# Tuning a nanobody against ferrous iron transport protein A

The starting design is a 120-residue nanobody that sits with all three CDR loops against ferrous iron transport protein A from Peptoniphilus. Every structure and binding outcome here is a computer prediction, not a measurement.

Target: MLSLIMAPLNINFKVFKVKSLRNSDVTESHLANLGFVKGAIIKVISENDGNLIVSIKDARVAIGKDIAKKILVEEM

Starting nanobody: EVQLLESGGGEVQPGGSLRLSCAASGFTVSDYKMSWYRQAPGKQREWVSVILLSGDTDYAESVKGRFTISRDNAKNTLYLQMSSLRAEDTAVYYCARIYVSGGRLARFSWGQGTLVTVKP

Folding the sequences together gives this model.
């Protein structure tokens, strides 16, 4: 089990959970609406200037490093 | 053969500083996400910091603002500059490389670790 910030690029993982984001319940709800939920298939496409571009649910979404370190994934 | 050799650990007073080094061989450090982990007695190994392929860095909240990860690509060496050390920073510190095995599996290469002791 691995934080998304540590995931190698272009390898599919399955979201295990999103860790509690201190002082930001809205951020957890927003991530869930974008598809960051347990069981979702996720892949890091690129890392650029403080952001990770991830593929999730047929979409590419930019997330910051602080969010990425709170998303736990597991190998498929 | 991949090797990671940590050094620079030791005893230090609270508020002190140490610089850890991780000399790498068998691979190029800038080709991988490189990280520091630590393990205190009786606790699970925990993530401390990462330097990404791009050179961007990030830190565990407990060390942010006090620790700095860096790399020297010419020396193929990863560093952790630690300052404002506290008793809870006492641990064995491990250098780690994350790589892909078999095209599908994330795996870690670990060093043997270097002990940092912050006196009470």
């Amino acid at each position: 089990m691995l934080s998304l910030i540590m995931a190698p690029l272009n390898i599919n993982f399955k979201v295990f959970k999103v860790k509690s984001l201190r002082n930001s319940d809205v951020t957890e709800s927003h991530l869930a609406n974008l598809g960051f939920v347990k069981g979702a298939i996720i892949k890091v496409i690129s890392e650029n200037d403080g952001n990770l571009i991830v593929s999730i649910k047929d979409a590419r979404v930019a997330i910051g490093k602080d969010i990425a370190k709170k998303i736990l994934v597991e190998e498929m | 053969e991949v090797q990671l050799l940590e050094s620079g650990g030791g005893e230090v007073q609270p508020g002190g500083s140490l610089r850890l080094s991780c000399a790498a061989s068998g691979f190029t450090v800038s080709d991988y996400k490189m990280s520091w982990y630590r393990q205190a007695p009786g606790k699970q190994r925990e993530w401390v910091s990462v330097i990404l392929l791009s050179g961007d860095t990030d830190y565990a909240e407990s060390v942010k603002g006090r620790f700095t990860i860096s790399r020297d690509n010419a020396k193929n060496t990863l560093y952790l500059q630690m300052s404002s050390l506290r008793a809870e920073d006492t641990a064995v510190y491990y250098c780690a490389r994350i790589y892909v095995s078999g095209g599908r599996l994330a795996r870690f290469s670990w060093g043997q670790g270097t002990l940092v002791t912050v006196k009470p």

Numbering runs sequentially along each chain, with no antibody scheme. In CDR1, K33 lies against target M6, hydrogen-bonds to the backbone of target I5 and A7, and forms a salt bridge with target E47. In CDR2, V50 covers target I5 and M6, while D58 pairs with target K69. CDR3 rests on target M6, P8, I11 and F13 and reaches E75. Each design is compared with the baseline, the best sequence so far, and all swaps are in the nanobody.

## 1. K33L, S54Y, A106F

Computed binding drops sharply, and no reliable pose emerges. Leucine cannot replace lysine's hydrogen bonds or its salt bridge to target E47. The other swaps add rings near target E47 and against target P8 and F13, so crowding may also contribute.

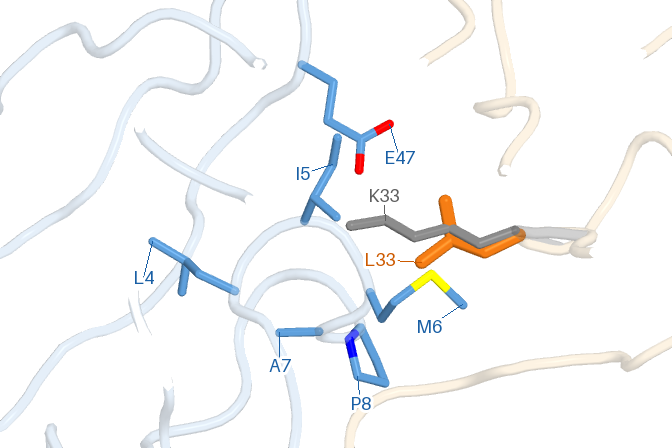
K33L overlaid on the baseline pose near target I5, M6, A7 and E47, with the old side chain gray, the new one orange and target residues blue. These views use one predicted model apiece and draw its polar contacts as dashes; some don't hold up in repeat predictions, and the text doesn't count them.

## 2. L52G, T57R, R107A

The calculation strongly disfavors this design and cannot place it confidently. Binder L52 loses the side chain that touches target E47, and R107 gives up its salt bridge to target E75. Arginine at 57, where the backbone bonds to target K65, may add charge repulsion.

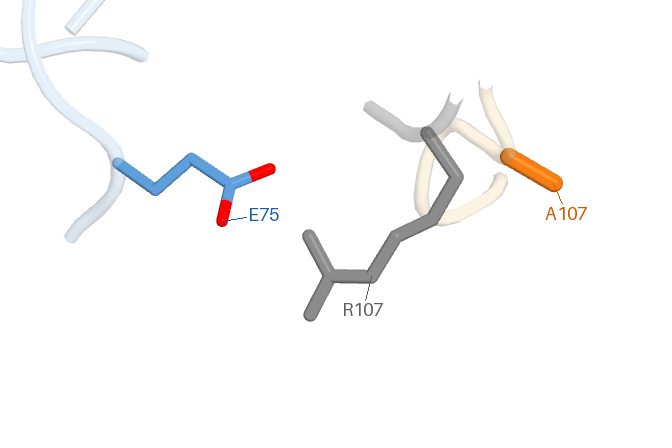
R107A overlaid on the baseline pose beside target E75.

## 3. L52F, T57I

This pair is predicted to bind far more weakly, with no settled pose. A ring may fit poorly where leucine meets target E47. Binder T57 bonds to target K65 through its backbone, which isoleucine retains, so that contact offers no clear explanation.

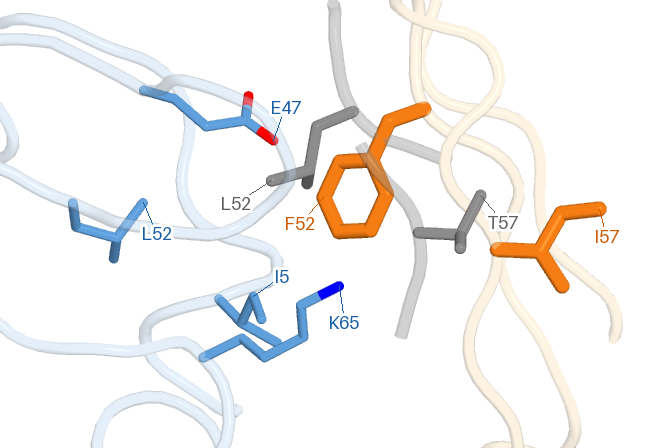
L52F and T57I near target I5, E47 and K65.

## 4. D56F, D58E

Computed binding goes up, and both swaps enter the baseline. Position 56 trades a hydrogen bond to the backbone of target G50 for packing against target D49, G50 and K65. The longer acid at 58 keeps the salt bridge to target K69.

A ring can lie against backbone and the hydrocarbon stem of lysine, which may explain why it suits this polar patch, though the swaps are not separated here. Elsewhere, binder S54 gains a hydrogen bond to target E47 as K33 loses its salt bridge there.

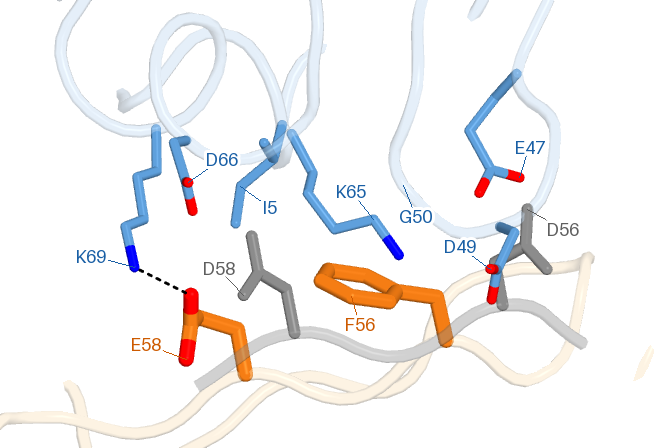
D56F and D58E among target D49, G50, K65 and K69.

## 5. D31G, L53Q, R104G

The calculation favors this design, so all three swaps carry forward. Position 31 has no steady target contact either way, 53 loses a faint touch on target E47, and 104 still only grazes target I11. Binder K33 even loses its hydrogen bond to target A7. The contacts do not explain the gain.

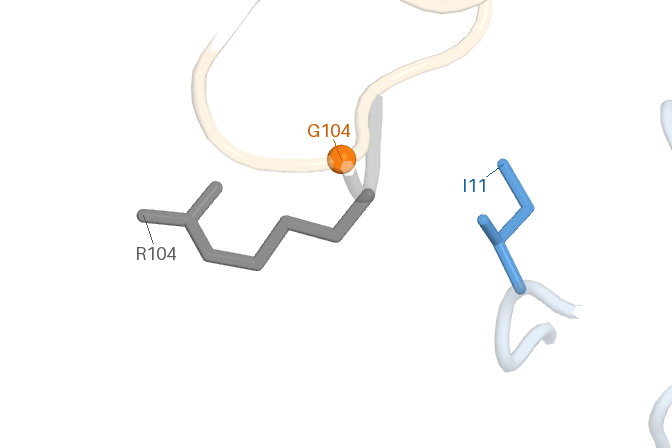
R104G beside target I11.

## 6. K33F, V50F, F56L

Predicted binding is much weaker, and the pose is uncertain. Binder K33 and V50 both touch target M6, so two rings may overcrowd that spot. Phenylalanine also cannot make lysine's hydrogen bond to target I5, and leucine at 56 offers less surface to target D49, G50 and K65.

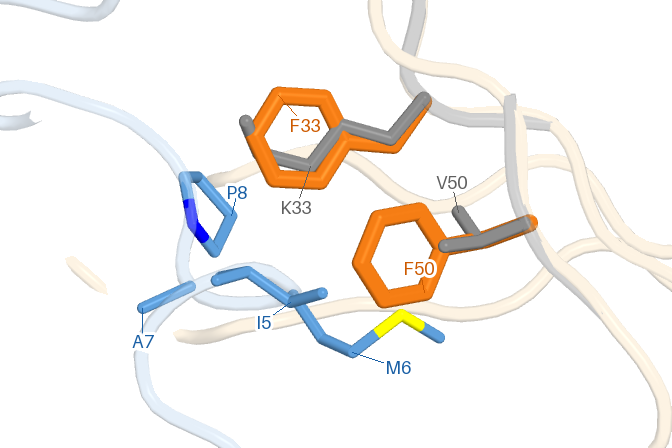
K33F and V50F overlaid on the baseline pose around target I5 and M6.

## 7. F56D, E58D, G104R

Restoring these starting residues sends computed binding far down, leaving no dependable pose. The shorter acid at 58 could still pair with target K69, and 104 is peripheral. A plausible culprit is F56D, which replaces a packed ring with negative charge near target D49.

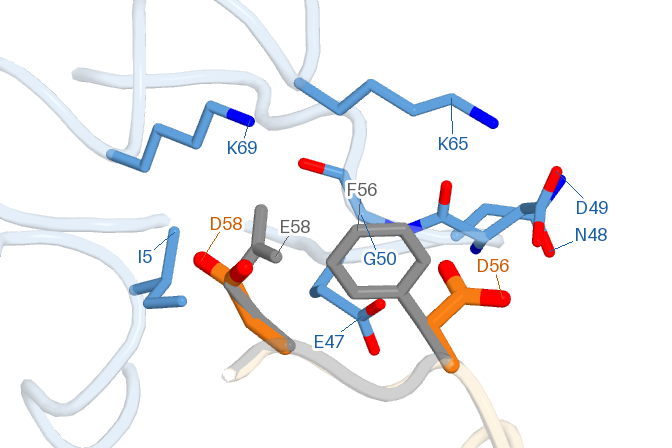
F56D and E58D overlaid on the baseline pose near target D49, G50, K65 and K69.

## 8. S54G, S101D

This design is disfavored by the calculation. Binder S54 hydrogen-bonds to target E47 and the backbone of D49, whereas glycine makes no steady contact here. Those lost bonds may be the cost, but the new charge at 101, despite having no lasting target contact, could matter too.

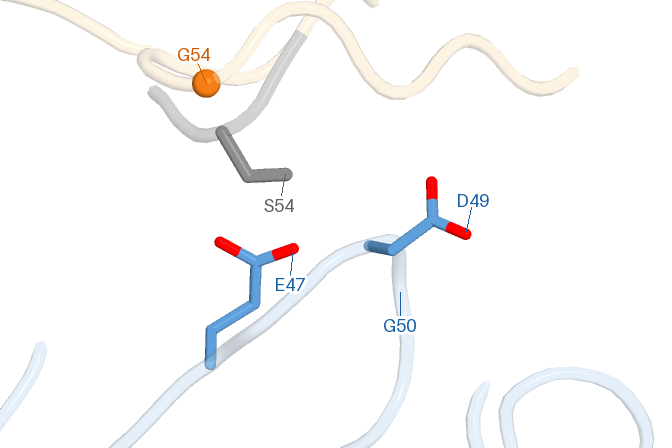
S54G beside target E47, D49 and G50.

## 9. F56Y, E58D, L105S

Computed binding is about unchanged, and the baseline stays. Tyrosine covers target D49, G50 and K65 as phenylalanine does. Aspartate at 58 loses contact with target I5 but keeps the salt bridge to K69, while position 105 remains on the fringe near target E75.

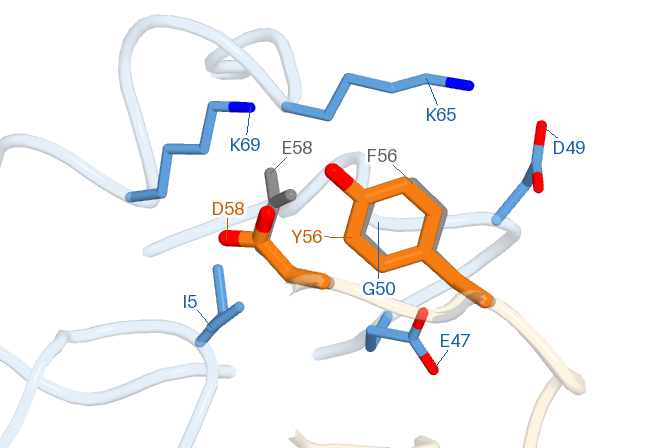
F56Y and E58D with target I5, D49, G50, K65 and K69.

## 10. F56D, E58D, G102P

The design is predicted to bind much more weakly and finds no convincing pose. Position 102 has no steady target contact, though proline could distort CDR3. With E58D tolerated in design 9, suspicion again falls on removing the ring from target D49, G50 and K65.

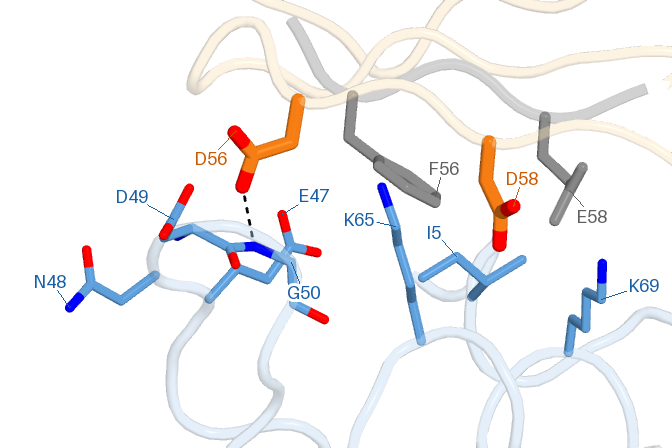
F56D and E58D near target D49, G50, K65 and K69.

## 11. E58D, V100T, G104R

The calculation shows no real preference, so the baseline holds. Binder D58 keeps the salt bridge to target K69, and R104 merely brushes target I11. Threonine, similar in shape to valine, preserves the packing on target P8 and I11. Tolerance of E58D and G104R here further implicates F56D in design 7.

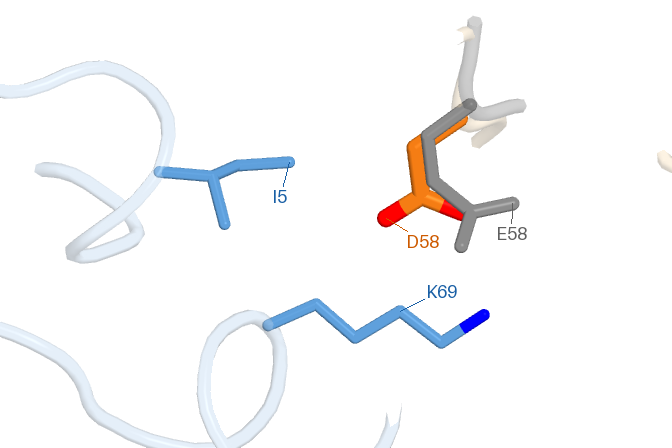
E58D beside target I5 and K69.

## 12. S54G, E58D, V100T

This combination is predicted to bind more tightly and becomes the baseline. Binder G54 replaces serine's bonds with a backbone hydrogen bond to target D49. Binder D58 touches target K69 without a salt bridge, and T100 keeps target I11 but loses P8.

Elsewhere, binder K33 regains its bonds to target A7 and E47, and binder L52 shifts from target E47 to D49. Each swap has appeared before in a design that brought no gain, so the benefit may come from the interface resettling around the combination.

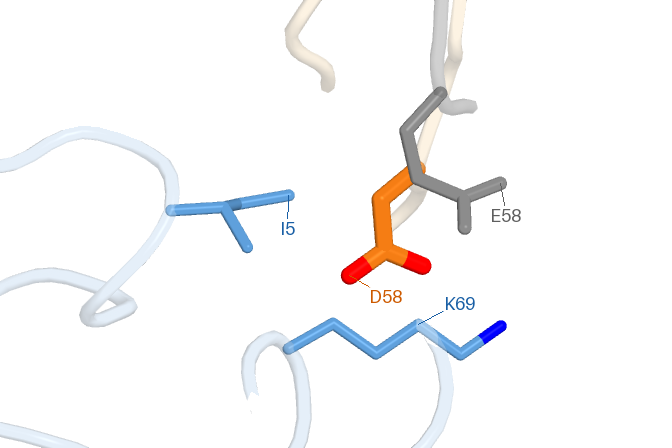
E58D with target I5 and K69.

## 13. V50W, Q53N, L105V

Computed binding falls steeply, with no trustworthy pose. Binder Q53 and L105 only skim the target, but V50 sits directly against target M6. Tryptophan is probably too large for that space, although it is not tested alone.

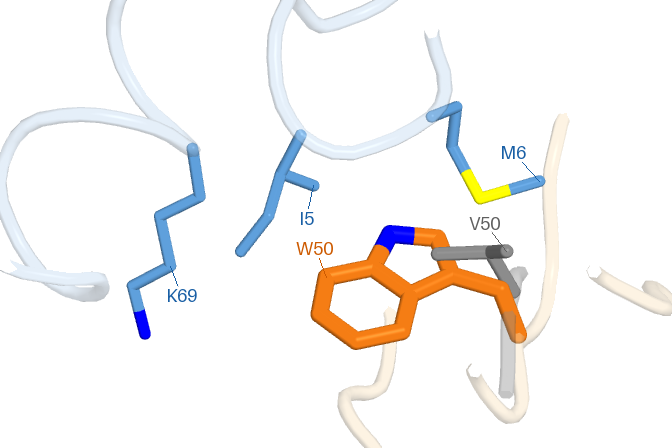
V50W near target I5, M6 and K69.

## 14. F56Y, G104R

The calculation heavily disfavors this pair. Tyrosine keeps target I5, D49 and K65 and adds G50, but loses K69 and the backbone hydrogen bond to D49. Position 104 still just grazes target I11, while binder K33 loses its bonds to target A7 and E47.

Both swaps are tolerated on the previous baseline, in designs 9 and 11. Either they combine badly or the resettled interface is less forgiving.

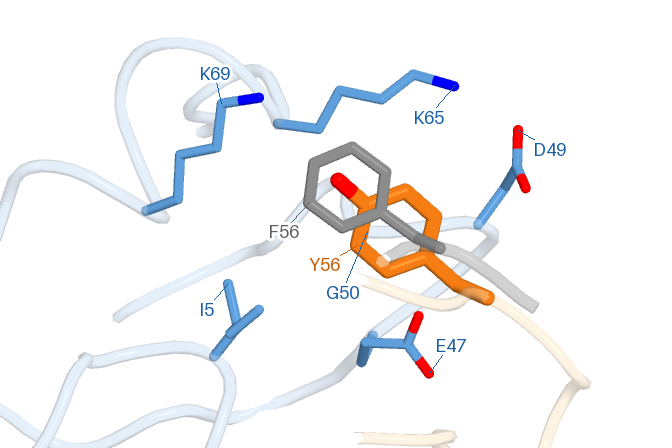
F56Y among target I5, D49, G50, K65 and K69.

## 15. K33F, V50Y, Y99V

Binding is predicted to be far weaker, and the placement is unresolved. As in design 6, two rings arrive beside target M6 and lysine's polar contacts become impossible. That seems a likelier cause than changing binder Y99, which hardly reaches target P8.

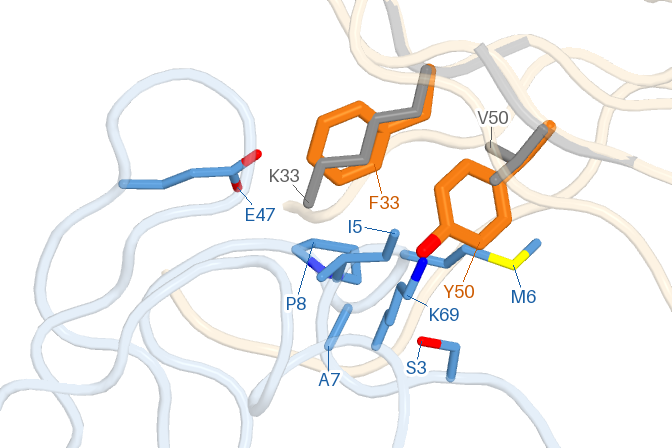
K33F and V50Y overlaid on the baseline pose near target I5, M6, A7 and E47.

## 16. K33V, F56M, I98V

Computed binding goes down sharply, without a clear pose. Valine at 33 cannot bridge to target E47, methionine lacks the flat ring that meets target D49 and K65, and valine at 98 has less reach toward target M6 and P8. Any of these could contribute.

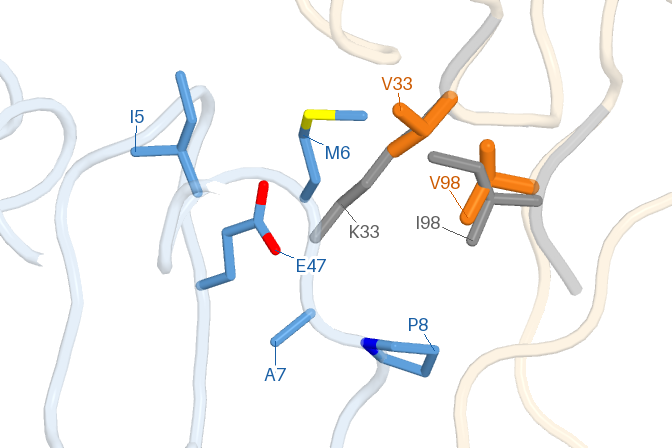
K33V and I98V overlaid on the baseline pose near target M6, P8 and E47.

## 17. L52R, F56W, L105K

This design is strongly disfavored by the calculation, which yields no firm pose. Positive charges might seem suited to target D49, near 52, and target E75, near 105. But binder L52 and F56 both lie against target I5 and D49, and enlarging both may overfill that space.

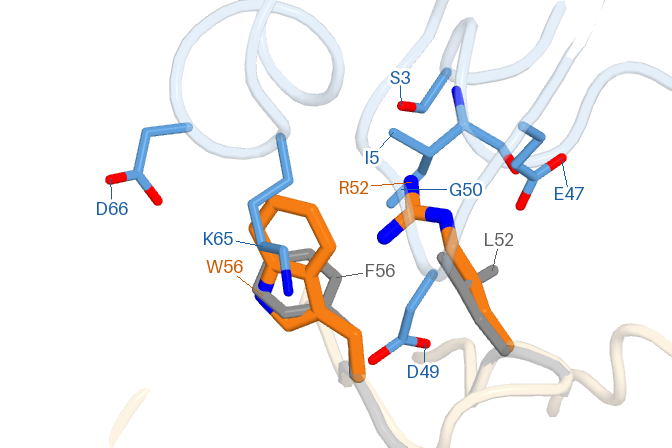
L52R and F56W overlaid on the baseline pose near target I5, E47, D49 and K65.

## 18. S35G, G55L, L105F

Predicted binding weakens greatly. Position 35 loses only a slight touch on target M6, 55 keeps its backbone bond to target D49, and 105 gains packing on target E75. These contacts do not account for the drop, though adding one glycine and removing another could alter the nanobody's shape.

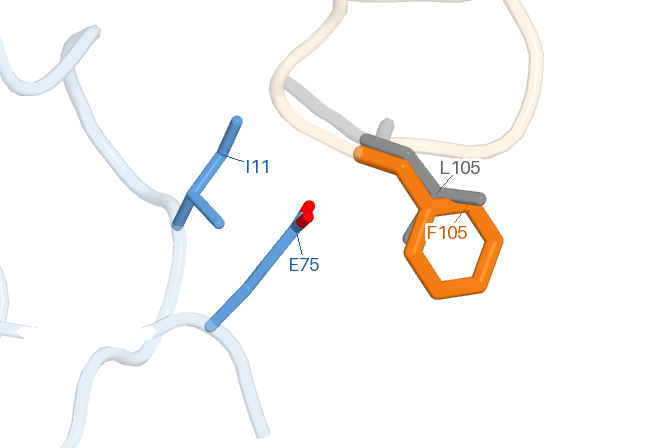
L105F beside target I11 and E75.

## What this target wants

Design 12 is the best overall and is predicted to bind far more tightly than the start, with a confidently modelled interface. It carries D31G, L53Q, S54G, D56F, V100T and R104G, with position 58 back to aspartate.

Final nanobody: EVQLLESGGGEVQPGGSLRLSCAASGFTVSGYKMSWYRQAPGKQREWVSVILQGGFTDYAESVKGRFTISRDNAKNTLYLQMSSLRAEDTAVYYCARIYTSGGGLARFSWGQGTLVTVKP

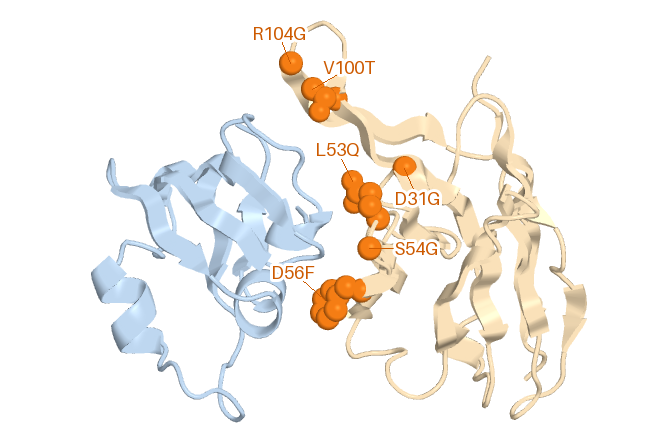
The final complex, with the target pale blue, the nanobody pale orange and side chains that differ from the start as orange spheres.

The predictions favor lysine at binder position 33, reaching target E47 and the backbone of I5 and A7. They favor aliphatic side chains at binder V50, L52 and I98 around target I5, M6 and P8. In CDR2, the preferred design lays phenylalanine 56 against target I5, D49, K65 and K69, while the backbone of binder 54 to 56 hydrogen-bonds to target D49. Either acid can serve at 58, and valine or threonine at 100. A small A106 meets target P8 and E75.

Designs that replace K33, put a ring at 50, change L52 or return aspartate to 56 all have much weaker computed binding. Those are the swaps the predictions suggest avoiding, with the caution that each comes bundled with others, and that a swap tolerated on one baseline may not be tolerated on the next.